# Reading a minibinder's interface with a Rubritalea zinc protease

The starting design is a 63-residue minibinder that lays one of its strands alongside a strand of its target, an ATP-dependent zinc protease from Rubritalea (possibly just one domain of it). Every structure and binding effect described here is computed, not measured.

Target sequence: MIRHRLLSTLFLSGFCIAPPSMAEEVETANEVITMGEVEAIGIVEARWHYPARIDTGATTSSIHAEKVEAFERDGEDWVRFELVNPQEKGKAKVLEKRVVRVAEIKRHGAESQKRYVVKLKARFAGREPVLEFSLADRSGYTYPLLVGRNLLRGAVVVDVSQKEVLKVKPFKKGGKK

Starting binder: QRYRLIAVLPPLKDDGDEPDPDEAMVLFRRVSDGRQFLRIFDVKTPAGRARFEAFVAALRAQQ

In silico complex, binder last:
Amino acid sequence: MIRHRLLSTLFLSGFCIAPPSMAEEVETANEVITMGEVEAIGIVEARWHYPARIDTGATTSSIHAEKVEAFERDGEDWVRFELVNPQEKGKAKVLEKRVVRVAEIKRHGAESQKRYVVKLKARFAGREPVLEFSLADRSGYTYPLLVGRNLLRGAVVVDVSQKEVLKVKPFKKGGKK
Amino acid sequence: QRYRLIAVLPPLKDDGDEPDPDEAMVLFRRVSDGRQFLRIFDVKTPAGRARFEAFVAALRAQQ
């Protein structure tokens, strides 16, 4: 046992140093994380981390998908689609997911755009929540993944002056899903 | 650290037409370096509303 001897004094000082504001800070730190304006967010079904735009102006998260085809399975609406990632050139992941809903994106003076919404499991900050993602053509955007308020509310504070604040936990090769 | 409340406003719904009454967005700034932060609360539940109100009150107390 290595230490220390200031033991009794430090413990008593610890009690005296912990006013009510200290308890509030600990509670906040345990429940809320900070993100920058861009983060690497994992999508478990693809086993990829995506470069993601953190966007407080969007209600629902959105992911770039290709070859989106709706179909029916066992009386329910499903969608087949391909996920691609600019960091994984030449690779595509084919997924089939139940359609949770069809989102309608309004445009001023134009017809609304419809997007299928599916559930995917995200990975960030040691968490793997199942969240809704709209499937969109984001080929004209820098980031294939847009993180909206459905991920951010209650759990995240966004620092608009920072990027890539989160630690990334990689997906293991050949081992774990 | 000291923070300054900048704004509280409801974000827009997915369709973009109206504010979402079930959410609240708080924009705030750290005085020491001017960095700006955004936090979103679910205010549909009593617990979420209480967290939102406490957070705003704490910011206003620093002004």

On the binder's third strand, Q36, L38 and I40 make backbone hydrogen bonds with target V160, V158 and G154, respectively. Binder F28, F37 and R39 gather around target V157, and binder R35 forms a salt bridge with target D159. From the second strand, binder E23 pairs with target R149 and R153. A binder loop extends the footprint, with P11 and L12 at target R149, D14 at target T59, and D17 at target K106.

Each step makes one swap in the incumbent, meaning the best binder so far.

## The paired strand

Per the model, binding after Q36L moves upward relative to the starting design. Glutamine holds target V160 through the backbone alone, while leucine keeps that hydrogen bond and also rests against the valine. Farther along the strand, binder D42 picks up contact with target R153. The likely benefit is a nonpolar side chain covering a nonpolar neighbor, and the L36 design becomes the incumbent.

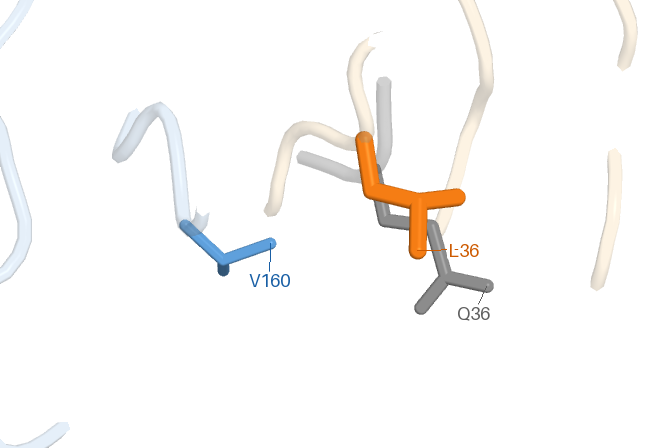
Q36L beside target V160, with the old side chain in gray, the new one in orange and the target residue in blue. Here and below, any dashes link polar atoms that lie close in one sampled model; a bond that most other predictions lack is treated as absent in the text.

Engineered into the incumbent, R39V is predicted to loosen binding sharply. Binder R39 lies against target V157, and with valine there the binder has no dependable placement. Valine generally suits strands, but it may lack the reach of arginine, whose long hydrocarbon stem can act as a packing surface.

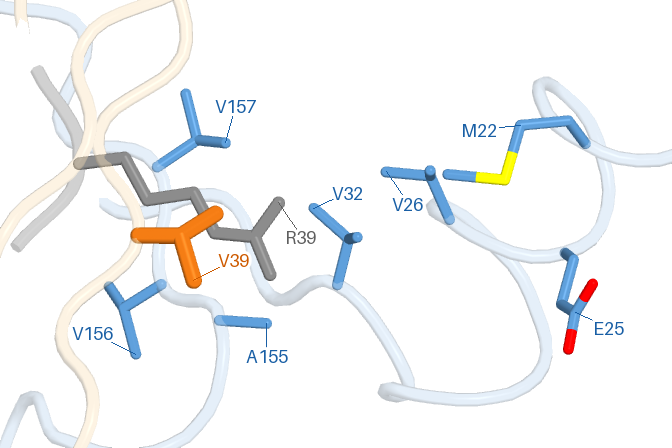
R39V with nearby target residues, including V32, A155, V156 and V157.

## The binder's sheet and its target partners

Following E23K, the binder is expected to bind far more weakly. Glutamate on the second strand leans against target R149 and R153 and forms salt bridges with them, whereas the lysine variant cannot be positioned reliably. Reversing the charge presumably turns attraction into repulsion.

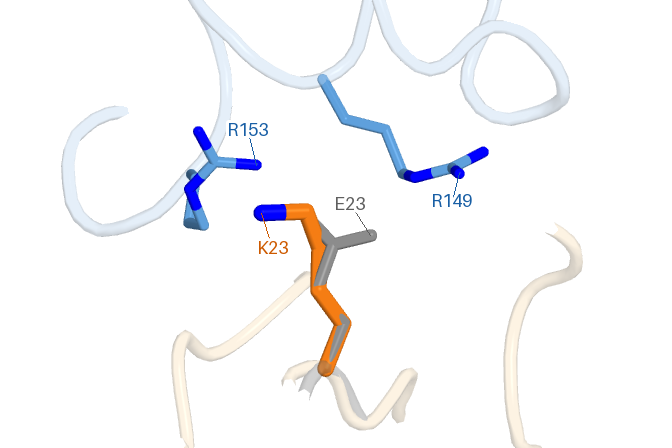
E23K laid onto the earlier design's pose, beside target R149 and R153.

Modelled binding also drops steeply after E23R. Arginine offers more hydrogen-bond donors than lysine, but target R149 and R153 are themselves positive donors, so it cannot replace glutamate's salt bridges. No convincing complex emerges, and E23 stays.

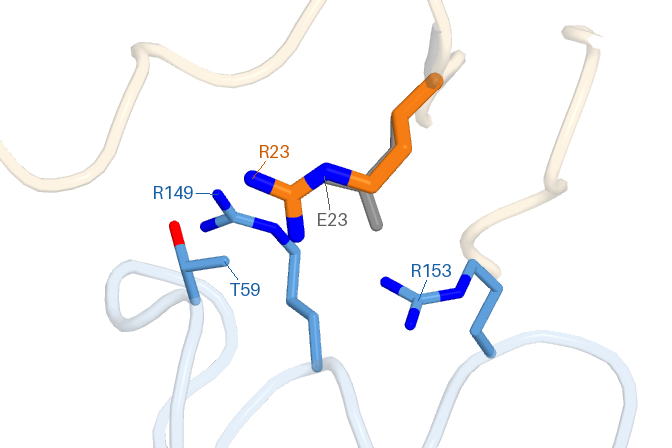
E23R laid onto the earlier design's pose, with target T59, R149 and R153.

Built into the incumbent, F28V greatly loosens predicted binding. Binder F28, also on the second strand, touches target M22 and V157, and the valine variant's placement is uncertain. Both side chains are hydrophobic, so the loss probably reflects the ring's size or shape.

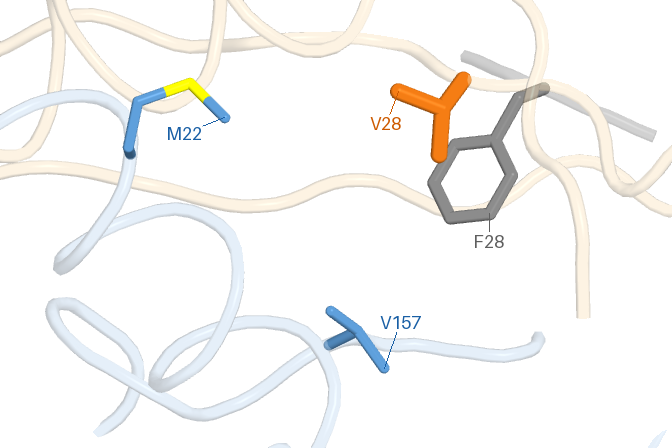
F28V next to target M22 and V157.

With E23P, the computed hold on the target is much weaker. Proline has no charge to offer target R149 and R153, and the model finds no trustworthy arrangement. Proline also lacks a backbone NH and may distort the strand, though this swap cannot separate that from the missing charge.

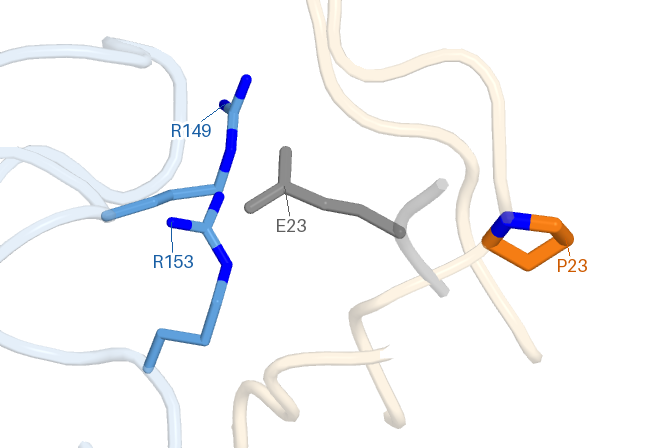
E23P next to target R149 and R153.

Per the model, binding after Y3W moves neither up nor down to speak of. Tyrosine on the binder's first strand touches target M22, while tryptophan has no consistent target partner, and binder D42 loses its contact with target R153. Those contacts seem dispensable here. With nothing gained, the incumbent keeps Y3.

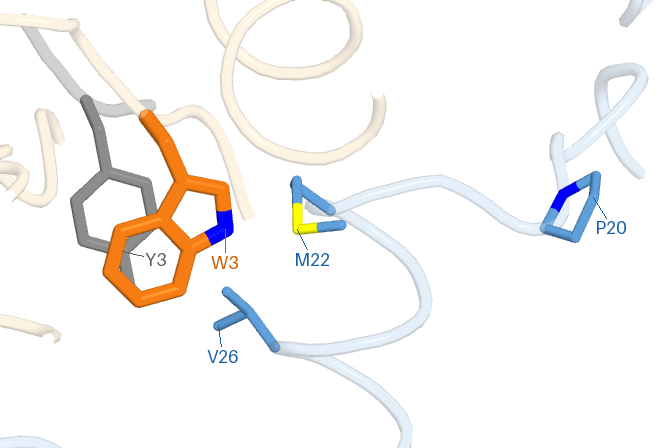
Y3W with target P20, M22 and V26.

Introducing R35K loosens binding in the prediction. Arginine on the third strand forms a salt bridge with target D159 and rests against target Q162, but with lysine the binding mode is unclear. The charge is unchanged, which suggests that arginine's longer reach or its flat guanidinium group, a good geometric match for a carboxylate, matters too.

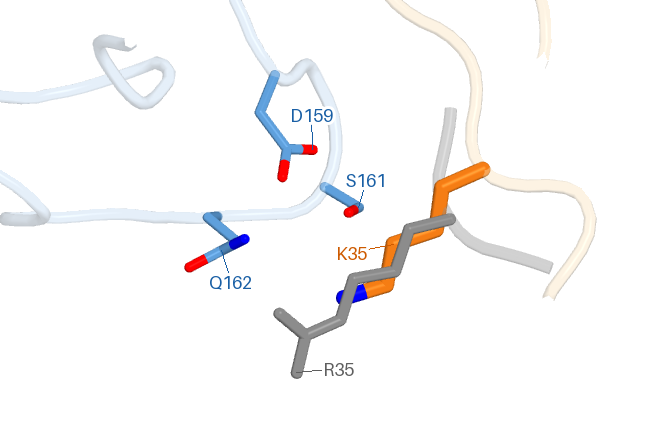
R35K with target D159, S161 and Q162.

Following E23L, the binder is predicted to bind much more weakly. Leucine could in principle lie along target R149 and R153 as glutamate does, but it cannot form the salt bridges, and no reliable pose results. Nonpolar bulk appears to be no substitute for negative charge here.

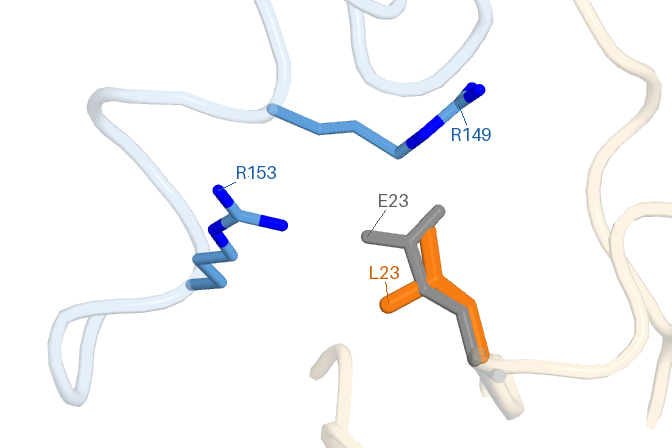
E23L beside target R149 and R153.

After F28L, modelled binding falls far below the incumbent's. Phenylalanine's contacts with target M22 and V157 give way to a poorly defined complex. Leucine is larger than valine and still does not serve, pointing toward a need for the broad, flat ring.

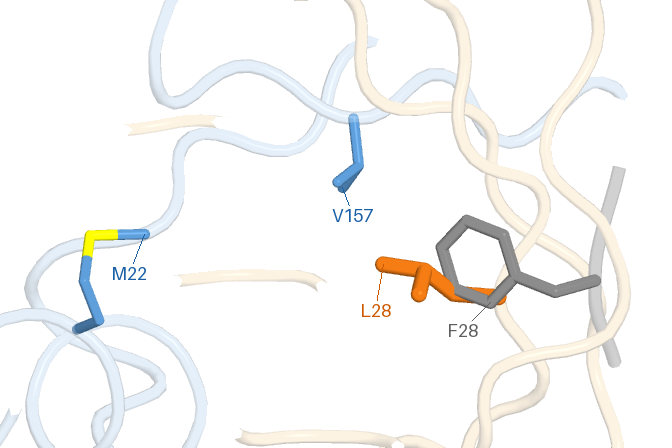
F28L beside target M22 and V157.

## The long loop and the neighboring strands

Engineered into the incumbent, P11D is expected to loosen binding severely. This loop proline sits against target R149, so an acid might look like a natural partner, yet the variant cannot be placed with any certainty. The position may meet the arginine in a way that rewards nonpolar contact over charge pairing.

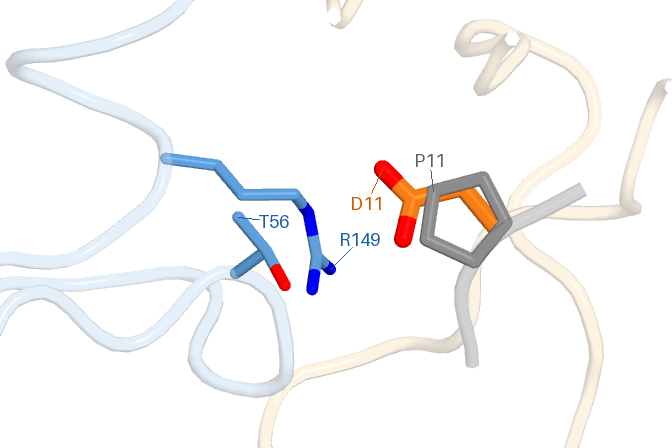
P11D laid onto the earlier design's pose, near target T56 and R149.

With Y3V, predicted binding is far weaker, and no credible pose replaces the one in which tyrosine touches target M22. Losing that contact does not explain the result, since tryptophan loses it at no evident cost. A large aromatic residue may instead be supporting the binder's own fold.

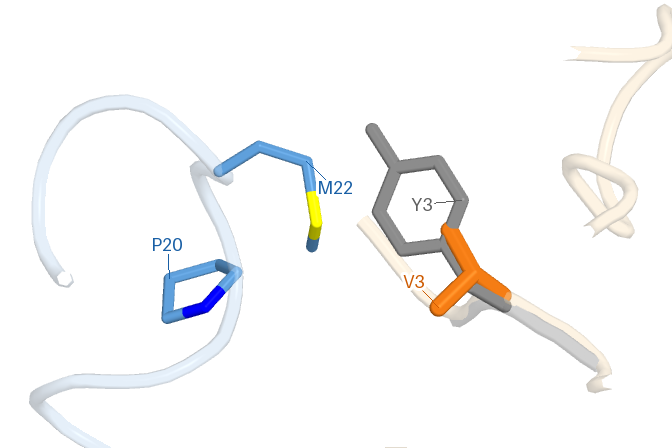
Y3V laid onto the earlier design's pose, near target P20 and M22.

Per the model, binding moves downward after F28I. The penalty is milder than with valine or leucine, but the pose is again too uncertain for contacts to say why. None of these aliphatic side chains seems to reproduce phenylalanine's fit against target M22 and V157.

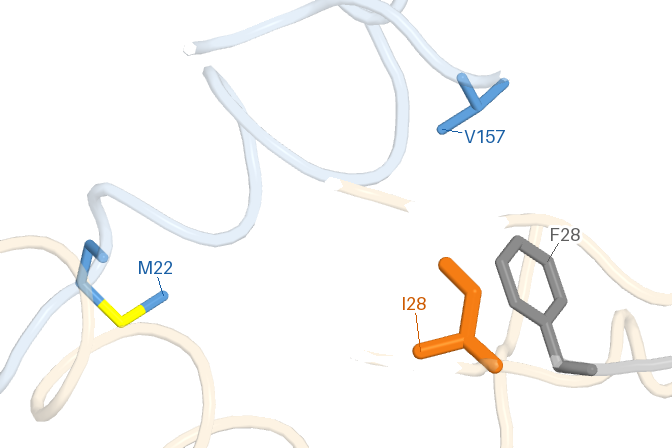
F28I with target M22 and V157.

Putting D14N into the incumbent greatly loosens computed binding. In the loop, aspartate nestles against target T59 and hydrogen-bonds to it, as well as to the backbone of target T59 and T60. Asparagine is almost the same shape, yet it leaves the binder without a well-defined position. Backbone NH groups make good partners for a carboxylate, so trading a charged oxygen for an NH2 donor plausibly spoils this anchor.

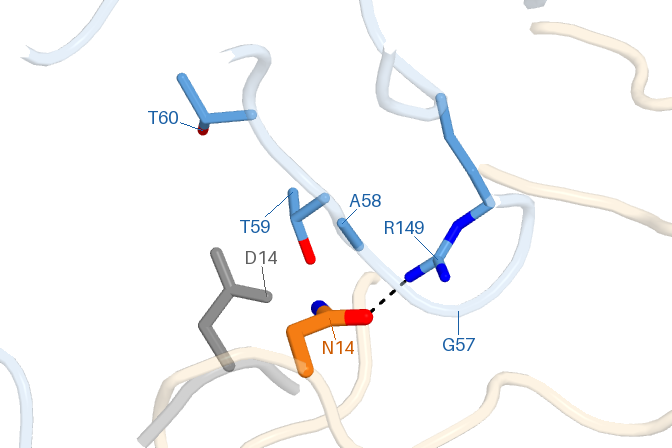
D14N among target G57, A58, T59, T60 and R149.

Following E23D, the binder is predicted to bind far more strongly. Aspartate keeps the salt bridges to target R149 and R153, though it now lies closely against R149 alone. Elsewhere, binder D14 gains contact with target A58, binder D20 forms a salt bridge with target R149, and binder R39 hydrogen-bonds to the backbone of target G154.

My reading is that the shorter acid supplies the same charge while letting the loop and strand settle more favorably. The incumbent now carries D23 along with L36.

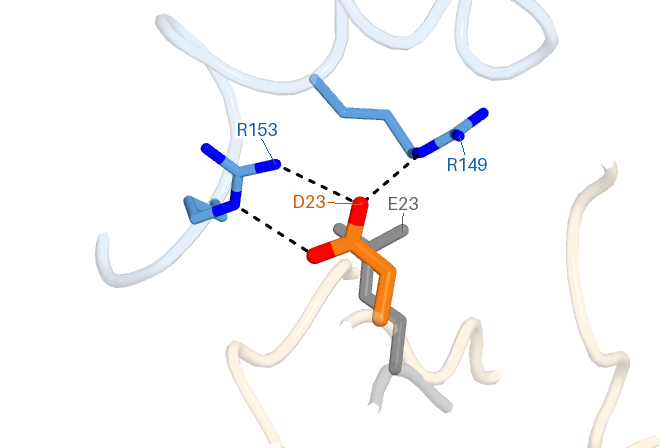
E23D with target R149 and R153.

Repeated on this new incumbent, P11D sends modelled binding sharply downward. Proline still touches target R149, and the aspartate variant again lacks a dependable pose. Getting the same answer with either acid at binder position 23 suggests that the trouble belongs to position 11 itself.

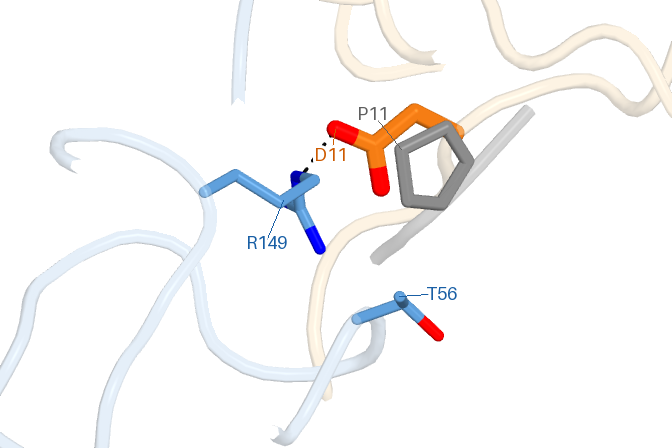
P11D beside target T56 and R149.

Engineered into the incumbent, P11L tightens predicted binding. Leucine rests against target R149 as proline does, while binder R35 loses contact with target Q162 and binder I40 with target L152. These contacts do not account for the gain. Leucine may cover the arginine's stem better, or free the loop from proline's backbone constraint. L11 joins D23 and L36 in the incumbent.

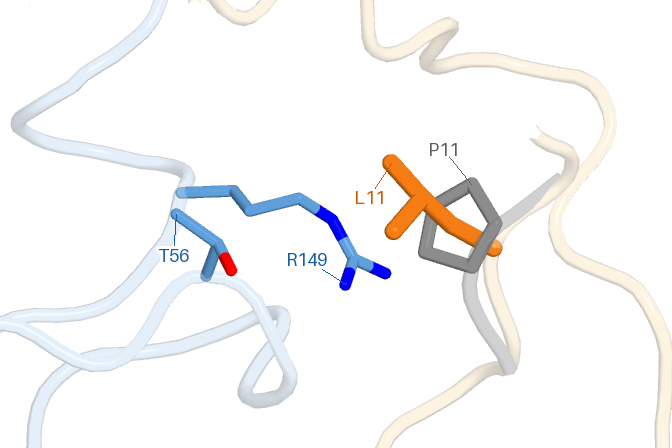
P11L beside target T56 and R149.

Following G16W, the binder is expected to bind about as strongly as before. The loop glycine has no lasting contact with the target, whereas tryptophan lies against target K106. Aromatic rings often pair well with lysine, but any benefit may be offset by giving up glycine's flexibility. The incumbent keeps G16.

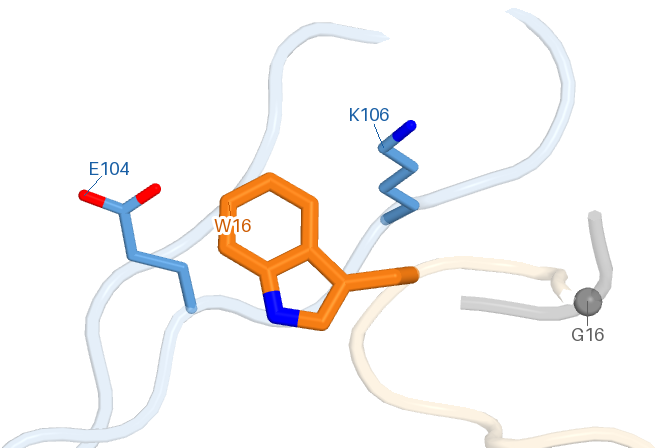
G16W with target E104 and K106, the old binder laid onto the new pose.

## Where the paired strand meets the target's arginines

Per the model, binding after I40E moves far downward. Isoleucine tucks against target T56, R149 and R153 while its backbone pairs with target G154. With glutamate, the binder adopts a different pose in which this residue has no stable target contact. Despite the arginines nearby, the spot probably needs hydrophobic packing, and burying a carboxylate there would mean stripping away its water. I40 stays.

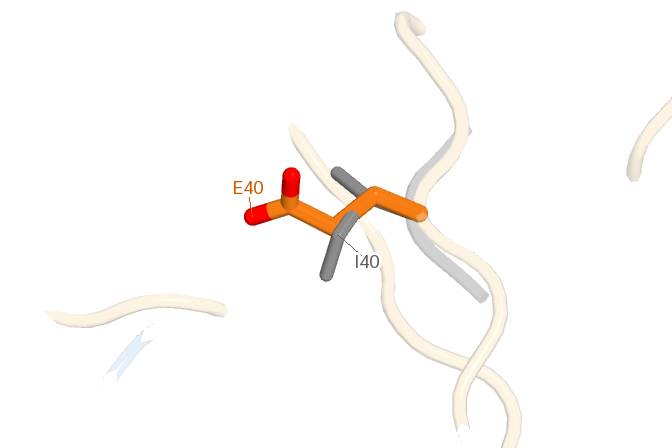
I40E with the old binder laid onto the new pose, where no target residue is close enough to be drawn.

## What this target wants

The best design overall carries P11L, E23D and Q36L. It is predicted to bind far better than the starting design, and its interface is modelled with confidence.

Final binder: QRYRLIAVLPLLKDDGDEPDPDDAMVLFRRVSDGRLFLRIFDVKTPAGRARFEAFVAALRAQQ

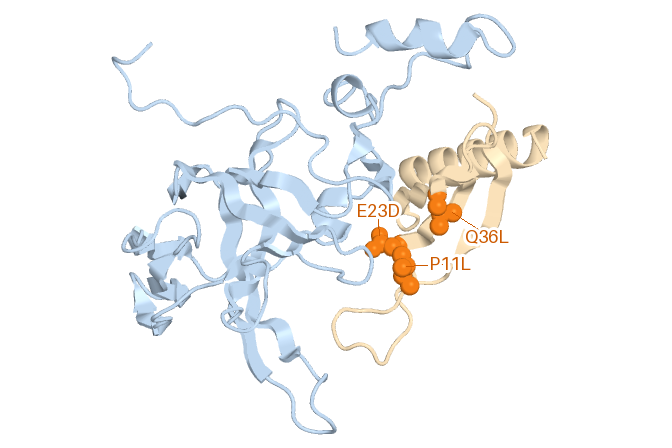
The whole final complex, with the target in pale blue, the binder in pale orange and the side chains that differ from the start as orange spheres.

The predictions favor a binder strand that pairs with the backbone of target G154, V158 and V160 and covers the surrounding nonpolar surface. On the binder, that means leucine at 36, isoleucine at 40 and the aromatic F28, with arginine preferred over valine at 39 and over lysine at 35. Binder F37 and L38 share this surface but are untested.

Around target R149 and R153, the predictions favor precisely placed negative charge. Binder position 23 wants an acid, with aspartate well ahead of glutamate, while positions 11 and 40 do better with nonpolar side chains even though they also touch target R149. In the binder loop, leucine is the best residue tried at 11, and D14 should keep its carboxylate against target T59. Binder position 3 accepts either tyrosine or tryptophan.

The binder swaps to avoid, by these predictions, are positive or nonpolar residues at 23, acids at 11 or 40, asparagine at 14, and smaller aliphatic side chains in place of the rings at 3 and 28.